# Side-chain chemistry of a minibinder against a clam MAM domain protein

How does a small protein persuade a β-sheet surface to give up its water? Backbone groups need new hydrogen-bond partners, nonpolar patches need cover, and carboxylates need either solvent or a polar neighbor. This site presents all of these problems side by side.

The target is MAM domain-containing glycosylphosphatidylinositol anchor protein 2-like from Mercenaria mercenaria, possibly a single domain of it. Every structure and every effect on binding described here comes from a computational model, not from a laboratory test.

Target sequence: MYIYIESSSPRKLGEHASLLSPVLPANRTMCFEFWYYMFGDGSGRLFVFLQNTCTKMETQVFKEAGDKGAQWNKASVTIARDSVPNDYRIVLMADVGATYHGNTAVDDLIIHDGPCQGSHGAPIVG

Starting binder, 63 residues: EYRIRVVAVISRVDGGMSDEEVERRDREILARRRPRDRVELVATFRRPLPDGWTLVLNIFERR

This is the structural model for those sequences.
């Protein structure tokens, strides 16, 4: 587990912090689950990326944005074997841009073999 | 199965808020999830922001 804080980046994101998993094996379906809390004014964002360990290219597989009330929510992300042809890391990133005036927390992070079982982590919102 | 015992809270706080006040609030947030669990603060990262606010990342480990 690595912890990485990056200053505000003019190229894409504001202030953010990241947690990185150990290296995970290519070509295996896995489930990443976690609980998250996003409360406060503004537009904090929470992302999950899969980072190719060789190229460092990242693929987004989860996004939440904005205030979710003073409550914890569960995310379940199935990582399909065909989507990870190379060894990779899971990157959980919290973006706290200039309009963010709140708290983002993550807890109970679990990685296990196989697909997630019927859980819905991130809502699809228009 | 791999369980990550690390718990993280990131906040944008008023620059006058002490580290103790931030930790107390973070512990209240974590207790909403698991009110009986004990967590130990193992790292704090601070970054002053241009607008006078501060980014605080507290890392806890579950006991």
């Amino acid at each position: 587990m690595y912890i990485y804080i990056e200053s505000s980046s003019p190229r894409k994101l504001g202030e953010h912090a990241s947690l990185l998993s150990p290296v995970l094996p290519a070509n295996r379906t896995m489930c990443f689950e976690f609980w998250y809390y996003m409360f406060g004014d503004g537009s904090g964002r929470l992302f999950v990326f899969l980072q190719n360990t060789c190229t460092k290219m990242e693929t987004q597989v989860f996004k939440e944005a904005g205030d979710k009330g003073a409550q914890w929510n569960k995310a379940s992300v199935t990582i399909a074997r065909d989507s990870v042809p190379n060894d990779y890391r899971i990157v959980l990133m919290a973006d706290v841009g200039a309009t963010y005036h709140g708290n983002t927390a993550v807890d109970d992070l679990i990685i296990h073999d196989g697909p997630c079982q019927g859980s819905h982590g991130a809502p699809i919102v228009g | 199965e791999y369980r990550i015992r690390v718990v993280a809270v990131i906040s944008r706080v008023d620059g006058g808020m002490s580290d103790e006040e931030v930790e107390r609030r973070d512990r209240e947030i974590l207790a909403r999830r698991r009110p009986r669990d004990r967590v130990e603060l193992v790292a704090t990262f601070r970054r002053p922001l241009p607008d006078g606010w501060t980014l605080v990342l507290n890392i806890f480990e579950r006991r």

The binder's first strand pairs with the target backbone at Thr104 and Val106, and its N-terminal loop continues along target Leu109 and Ile111. Its helix faces target Trp35, Tyr37 and Trp72, while its other strands cover target Ile3, Ile5 and Glu15. Each mutant is built on, and compared with, the parent sequence, meaning the best design so far.

## R25I/I29A/L30V/R34H

Relative to the parent sequence, predicted binding deteriorates. Binder Ile29 lies in the helix against target Tyr37, Trp72 and Asn103; alanine keeps the Tyr37 contact and a backbone hydrogen bond to Trp72. Val30 only grazes Trp72, and His34 trades a salt bridge with target Asp108 for a hydrogen bond to Asp107. Poorer cover of the aromatic patch is a likely cost, though the replacements cannot be separated.

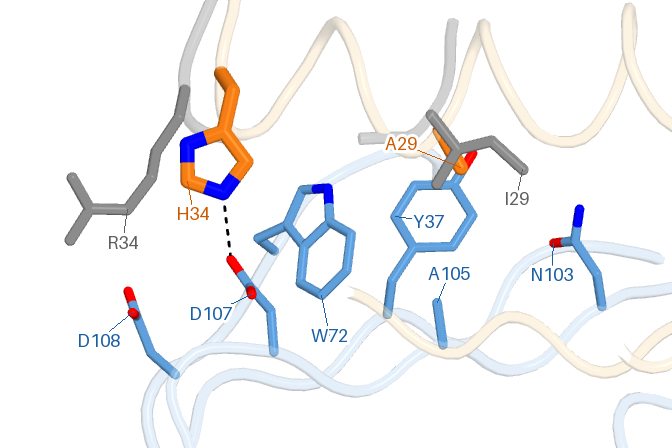
I29A and R34H near target Tyr37, Trp72, Asp107 and Asp108, with old side chains gray, new ones orange and target residues blue, as in all close-ups. Here and below, any dashes link polar atoms that lie close in one sampled model; a bond that most other predictions lack is treated as absent in the text.

## E40R

The computed verdict on E40R is an equivalent binder. Neither side chain at this second-strand position contacts the target steadily, which probably explains why reversing the charge matters so little.

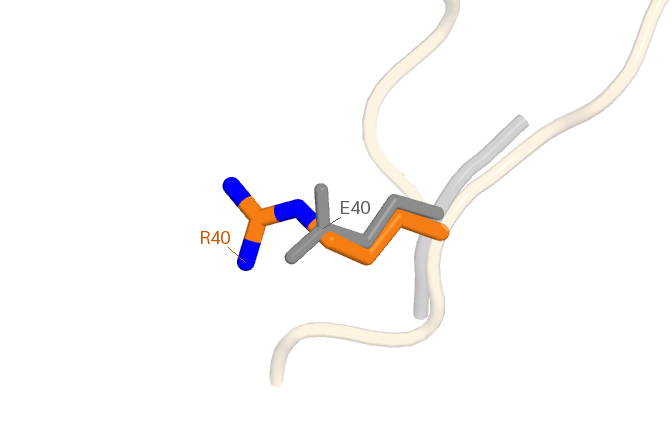
E40R, with no target residue close enough to be drawn.

## V6I

After V6I, the modelled interface is plausibly as stable as before. Valine in the first strand brushes target Leu109, and isoleucine also brushes Met1. The extra carbon apparently buries too little surface to count.

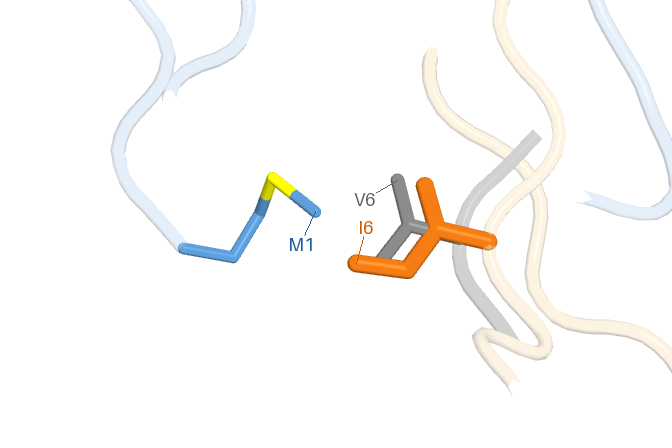
V6I beside target Met1.

## F45V/L55E

F45V/L55E appears neutral in the prediction. In the second strand, position 45 exchanges target Ile5 for Met1. In the third, Glu55 meets target Val96 as leucine did, perhaps through its methylene groups. This flank seems to tolerate both lost bulk and added charge.

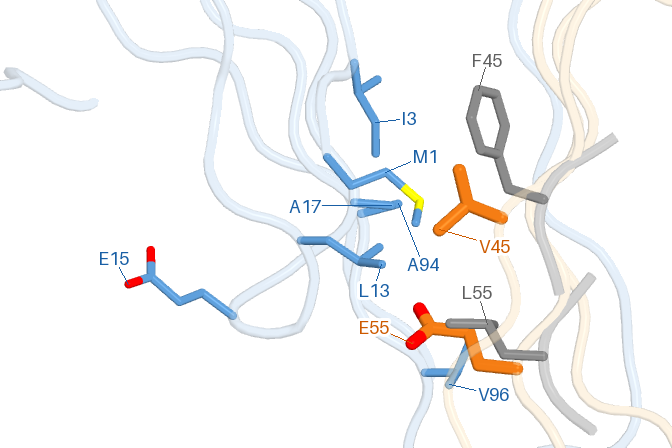
F45V and L55E with target Met1, Ile3, Glu15 and Val96.

## Y2S/F45Y/L49F/L55M

Predicted affinity is maintained following Y2S/F45Y/L49F/L55M. Ser2 gives up tyrosine's side-chain contacts with target Pro22 and Ile111 but retains the backbone hydrogen bond to Ile111, which needs no particular side chain. The other replacements preserve their contacts, and Met55 adds target Glu15.

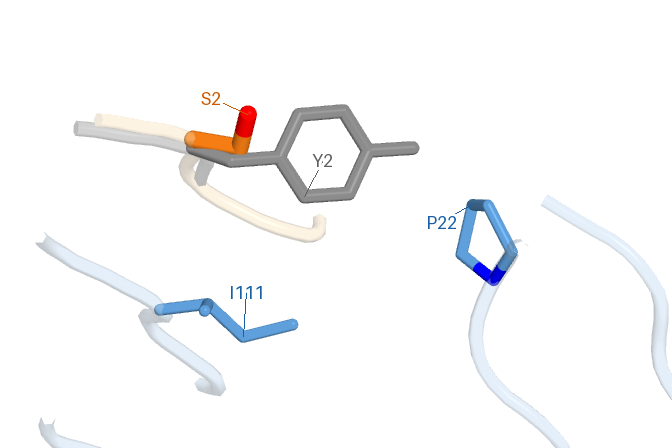
Y2S beside target Pro22 and Ile111.

## R12N

With R12N, binding is expected to persist unchanged. Binder Arg12, in the first strand, hydrogen-bonds to the backbone of target Gly97 and Ala98. Asparagine loses these bonds but touches target Val96 and pairs its backbone with Gly102, an exchange that may roughly balance.

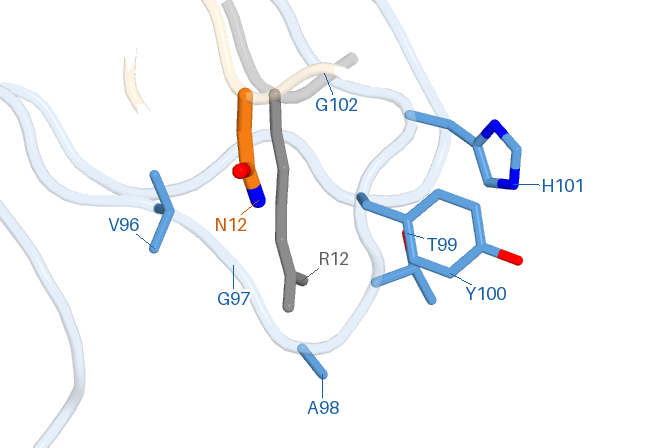
R12N beside the target segment from Val96 to Gly102.

## V7N/S11Q/I29V/R34H

The model's verdict on this mutant is an impaired binder. Gln11 touches target Asn103 without serine's hydrogen bond, and the shorter Val29 no longer reaches Asn103. His34 reduces the salt bridge with target Asp108 to a hydrogen bond, while Asn7 stays against Asp107. Any of the losses could contribute.

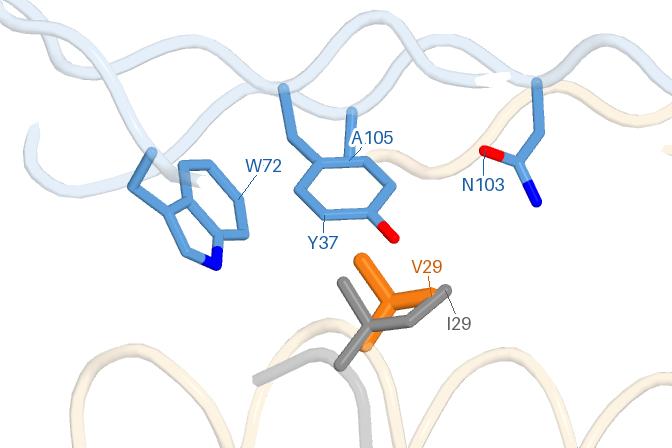
I29V among target Tyr37, Trp72, Asn103 and Ala105.

## I29V/R47P

The predicted interface after I29V/R47P is plausibly less stable. Val29 again falls short of target Asn103. Pro47 abandons arginine's salt bridge with target Glu15 and removes a backbone NH from the second strand. Suspicion of position 29 grows, but proline is an equally reasonable culprit.

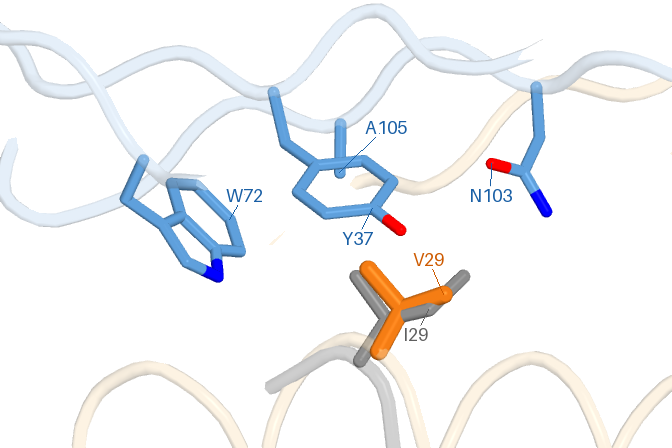
I29V facing target Tyr37, Trp72 and Asn103.

## I10V/R33Q

In the model, I10V/R33Q appears to be neutral. Val10 retains isoleucine's contacts with target Val96 and Thr104. In the helix, Gln33 still lies against target Trp35 and Trp72, and a hydrogen bond to Asp108 replaces the salt bridge. A long polar side chain seems sufficient here, even uncharged.

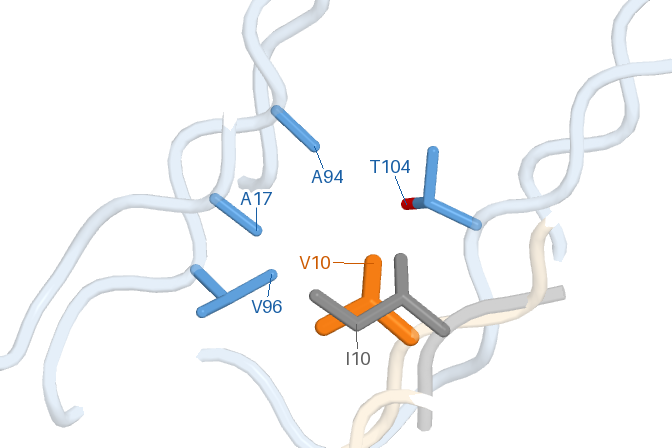
I10V near target Ala17, Ala94, Val96 and Thr104.

## R3Q/V6T/R25K/F45E

Computed affinity holds steady following these replacements. Gln3 keeps arginine's contact with target Ile110, and Thr6 remains peripheral. Lys25 gains a hydrogen bond to target Asn103, while Glu45 leaves target Ile5 and binder Arg47 loses its salt bridge. Gains and losses may cancel, or all may be minor.

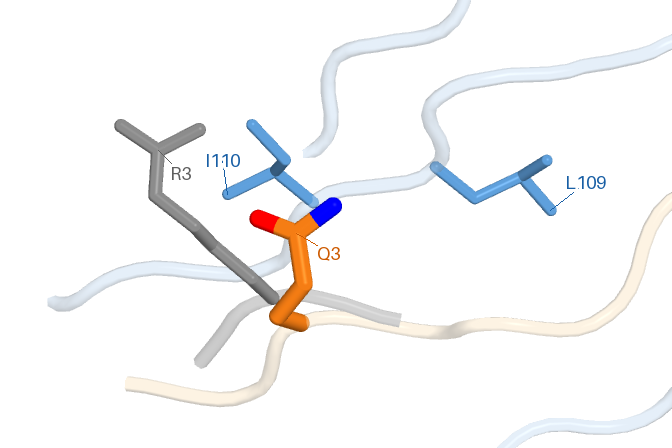
R3Q beside target Leu109 and Ile110.

## Y2T/I10L/D14P/V39Y

Predicted binding improves with Y2T/I10L/D14P/V39Y, and this mutant becomes the parent sequence. Leu10, branched farther from the backbone than isoleucine, reaches target Ala94 while preserving the backbone bond to Thr104. Tyr39 adds a hydrogen bond to target Asp107 from the second strand. Thr2 keeps only its backbone pairing, and Pro14 makes no steady contact. A better nonpolar fit at position 10 is plausible, but no replacement is isolated.

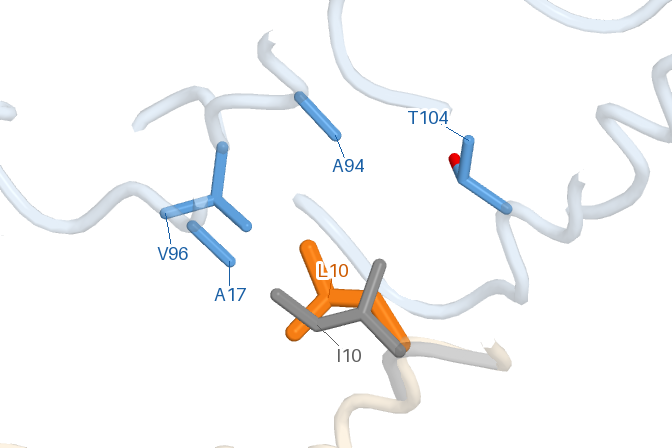
I10L near target Ala17, Ala94, Val96 and Thr104.

## S11L/L55V

The prediction for S11L/L55V is an impaired binder. Leucine cannot make serine's hydrogen bond to target Asn103 and instead meets Val96 and Tyr100, while Val55 exchanges target Glu15 for Leu13. The whole binder shifts, and its Leu10 loses target Ala94. Since position 55 has tolerated other residues, position 11 is the likelier cause.

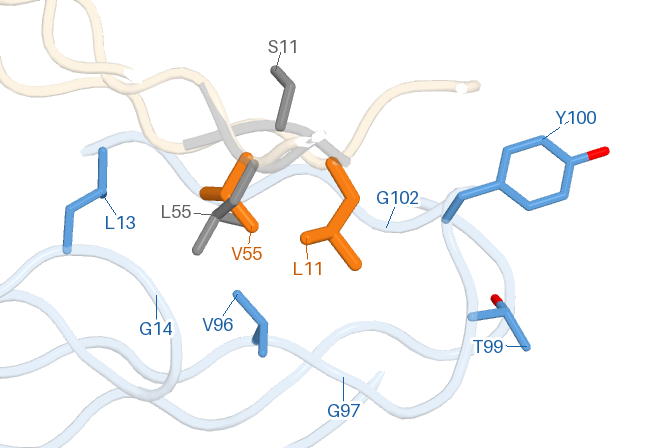
S11L and L55V near target Leu13, Val96, Tyr100 and Gly102, with the old binder laid onto the new pose.

## S11D

With S11D, the computed interface is plausibly as stable as the parent's. Aspartate, like serine, hydrogen-bonds to target Asn103. This suggests that position 11 needs a short polar side chain and can accommodate a charge.

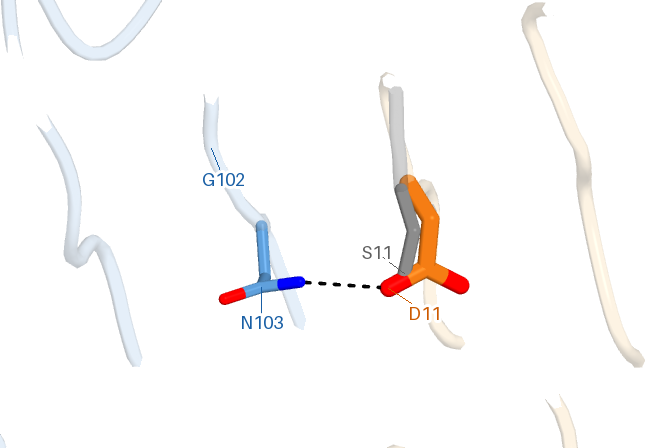
S11D beside target Gly102 and Asn103.

## I29W

I29W appears to compromise predicted binding severely. Tryptophan retains target Tyr37 but loses Asn103 and Trp72, including the backbone hydrogen bond, and binder Leu30 also parts from Trp72. The indole is probably too large to let the helix settle. Together with the earlier, smaller substitutes, this points to a space fitted to isoleucine.

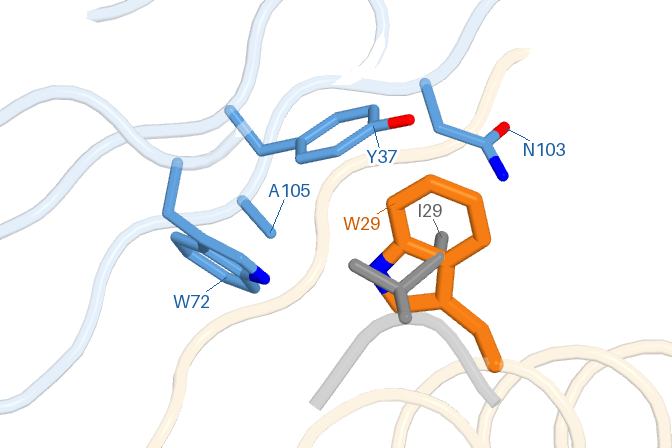
I29W among target Tyr37, Trp72, Asn103 and Ala105.

## R25E

Predicted affinity increases following R25E, which is carried forward. In the parent's helix, Arg25 has no steady partner, whereas glutamate hydrogen-bonds to target His101 and Asn103. Binder Arg12 also gains bonds to the backbone of target Gly97 and Ala98. A carboxylate accepts hydrogen bonds well and may steady this target loop; lysine earlier reached only Asn103, with no net gain for its mutant.

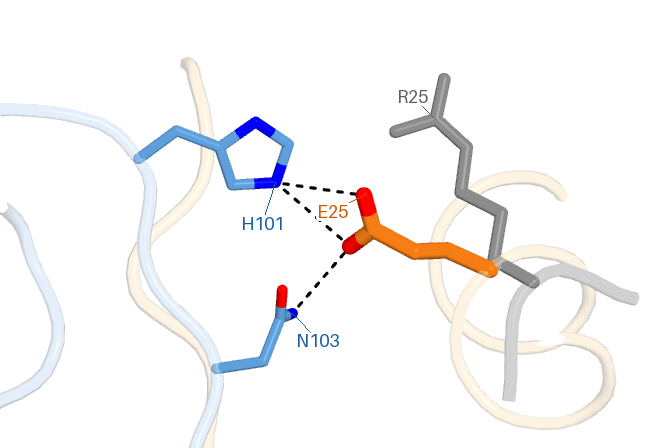
R25E beside target His101 and Asn103.

## A8Q/L10F/R12D/I29T

Relative to the parent sequence, modelled binding deteriorates sharply. Position 8 loses its backbone bond to target Val106, and position 10 its bond to Thr104. Asp12 forfeits arginine's network with the target loop, and Thr29 misses target Asn103. The binder shifts and its N-terminal contacts break. Larger side chains at 8 and 10 may pry the paired strands apart, although the blame cannot be divided.

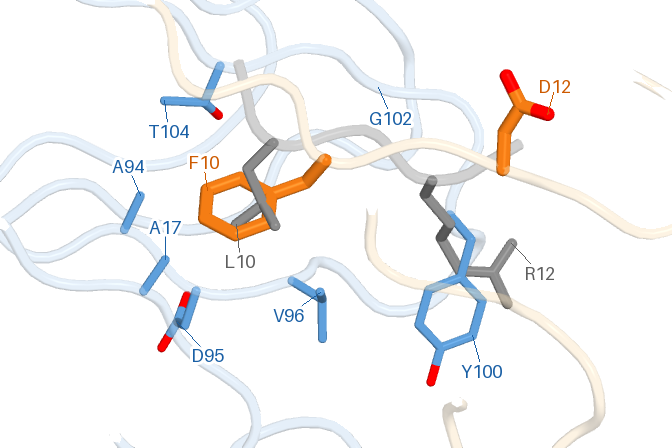
L10F and R12D near target Ala17, Ala94, Tyr100 and Thr104.

## E1S/Y39V

The computed verdict on E1S/Y39V is an improved binder, and it becomes the parent sequence. Ser1 keeps target His112 but releases Ile110. Restoring Val39 removes the hydrogen bond to target Asp107, so that bond is evidently dispensable. Binder Leu10 now also touches target Ala17, yet the contacts do not clearly explain the gain.

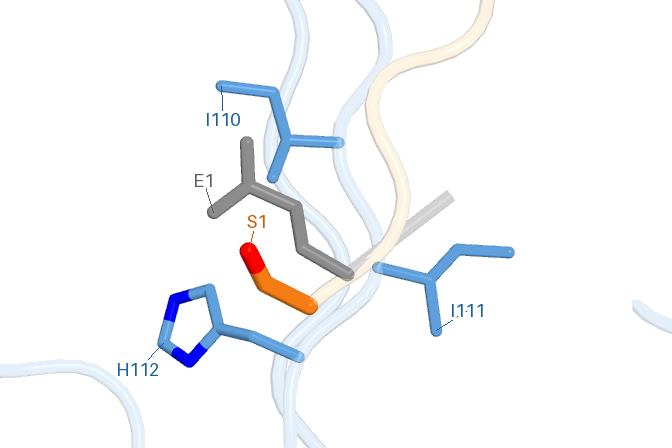
E1S near target Ile110, Ile111 and His112.

## S11V/R62H

After S11V/R62H, the modelled interface is plausibly far less stable. Val11 puts a nonpolar group against target Asn103 where serine offered a hydrogen bond. In the third strand, His62 turns the salt bridge with target Asp107 into a hydrogen bond. The result fits the pattern at position 11, but the lost charge may share responsibility.

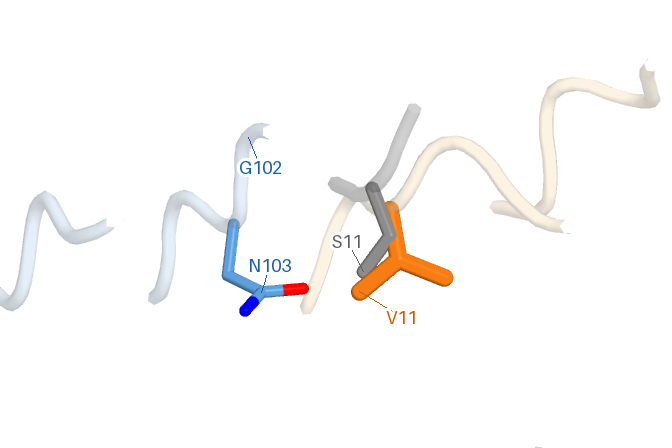
S11V beside target Gly102 and Asn103.

## I4F/S18T

I4F/S18T appears to boost predicted binding and is retained. In the N-terminal loop, Phe4 keeps isoleucine's contacts with target Met1, Leu109 and Ile111, along with the backbone bond to Leu109, and extends to Pro22. Loop position 18 has no steady contact before or after. The ring's broader nonpolar cover is the likelier explanation, though it is not tested alone.

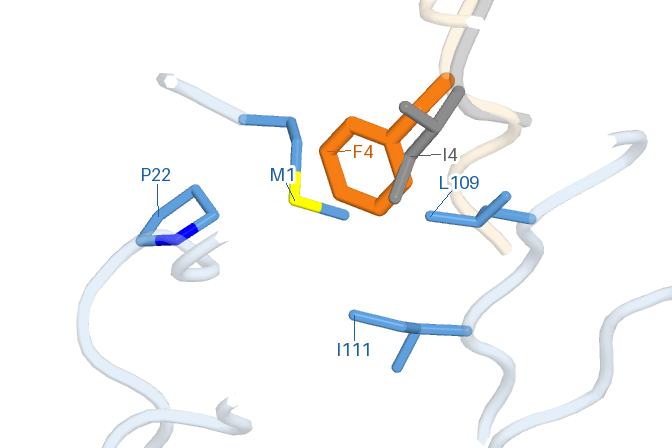
I4F among target Met1, Pro22, Leu109 and Ile111.

## What the target asks of a binder

That last mutant is the best overall, with a confidently modelled interface and far better predicted binding than the start. It carries E1S/Y2T/I4F/I10L/D14P/S18T/R25E.

Final binder: STRFRVVAVLSRVPGGMTDEEVEREDREILARRRPRDRVELVATFRRPLPDGWTLVLNIFERR

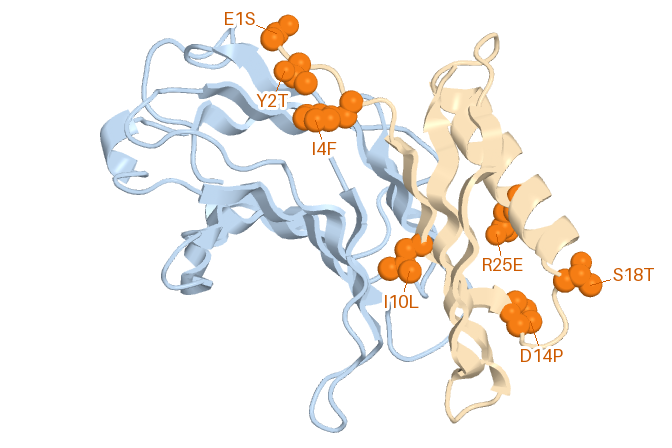
The final complex, with the target pale blue, the binder pale orange and side chains that differ from the start as orange spheres.

The predictions favor intact backbone pairing of binder positions 2, 4, 8 and 10 with target Ile111, Leu109, Val106 and Thr104. Nonpolar side chains should match the available space: phenylalanine at 4 toward target Pro22, alanine at 8, leucine at 10 toward target Ala94 and Val96, and isoleucine at 29 against target Tyr37 and Trp72.

Around target Asn103, they favor hydrogen-bonding groups: serine or aspartate at binder position 11, and glutamate at 25, which also reaches target His101. Arginines at 34, 47 and 62 face target carboxylates and are sensible to keep, although their individual worth is uncertain. Positions 6, 40 and 45 appear permissive.

The clearest thing to avoid is tryptophan at 29. Smaller residues there, nonpolar residues at 11, proline at 47 and added bulk at 8 and 10 also accompany weaker predicted binding, though only in combination with other replacements.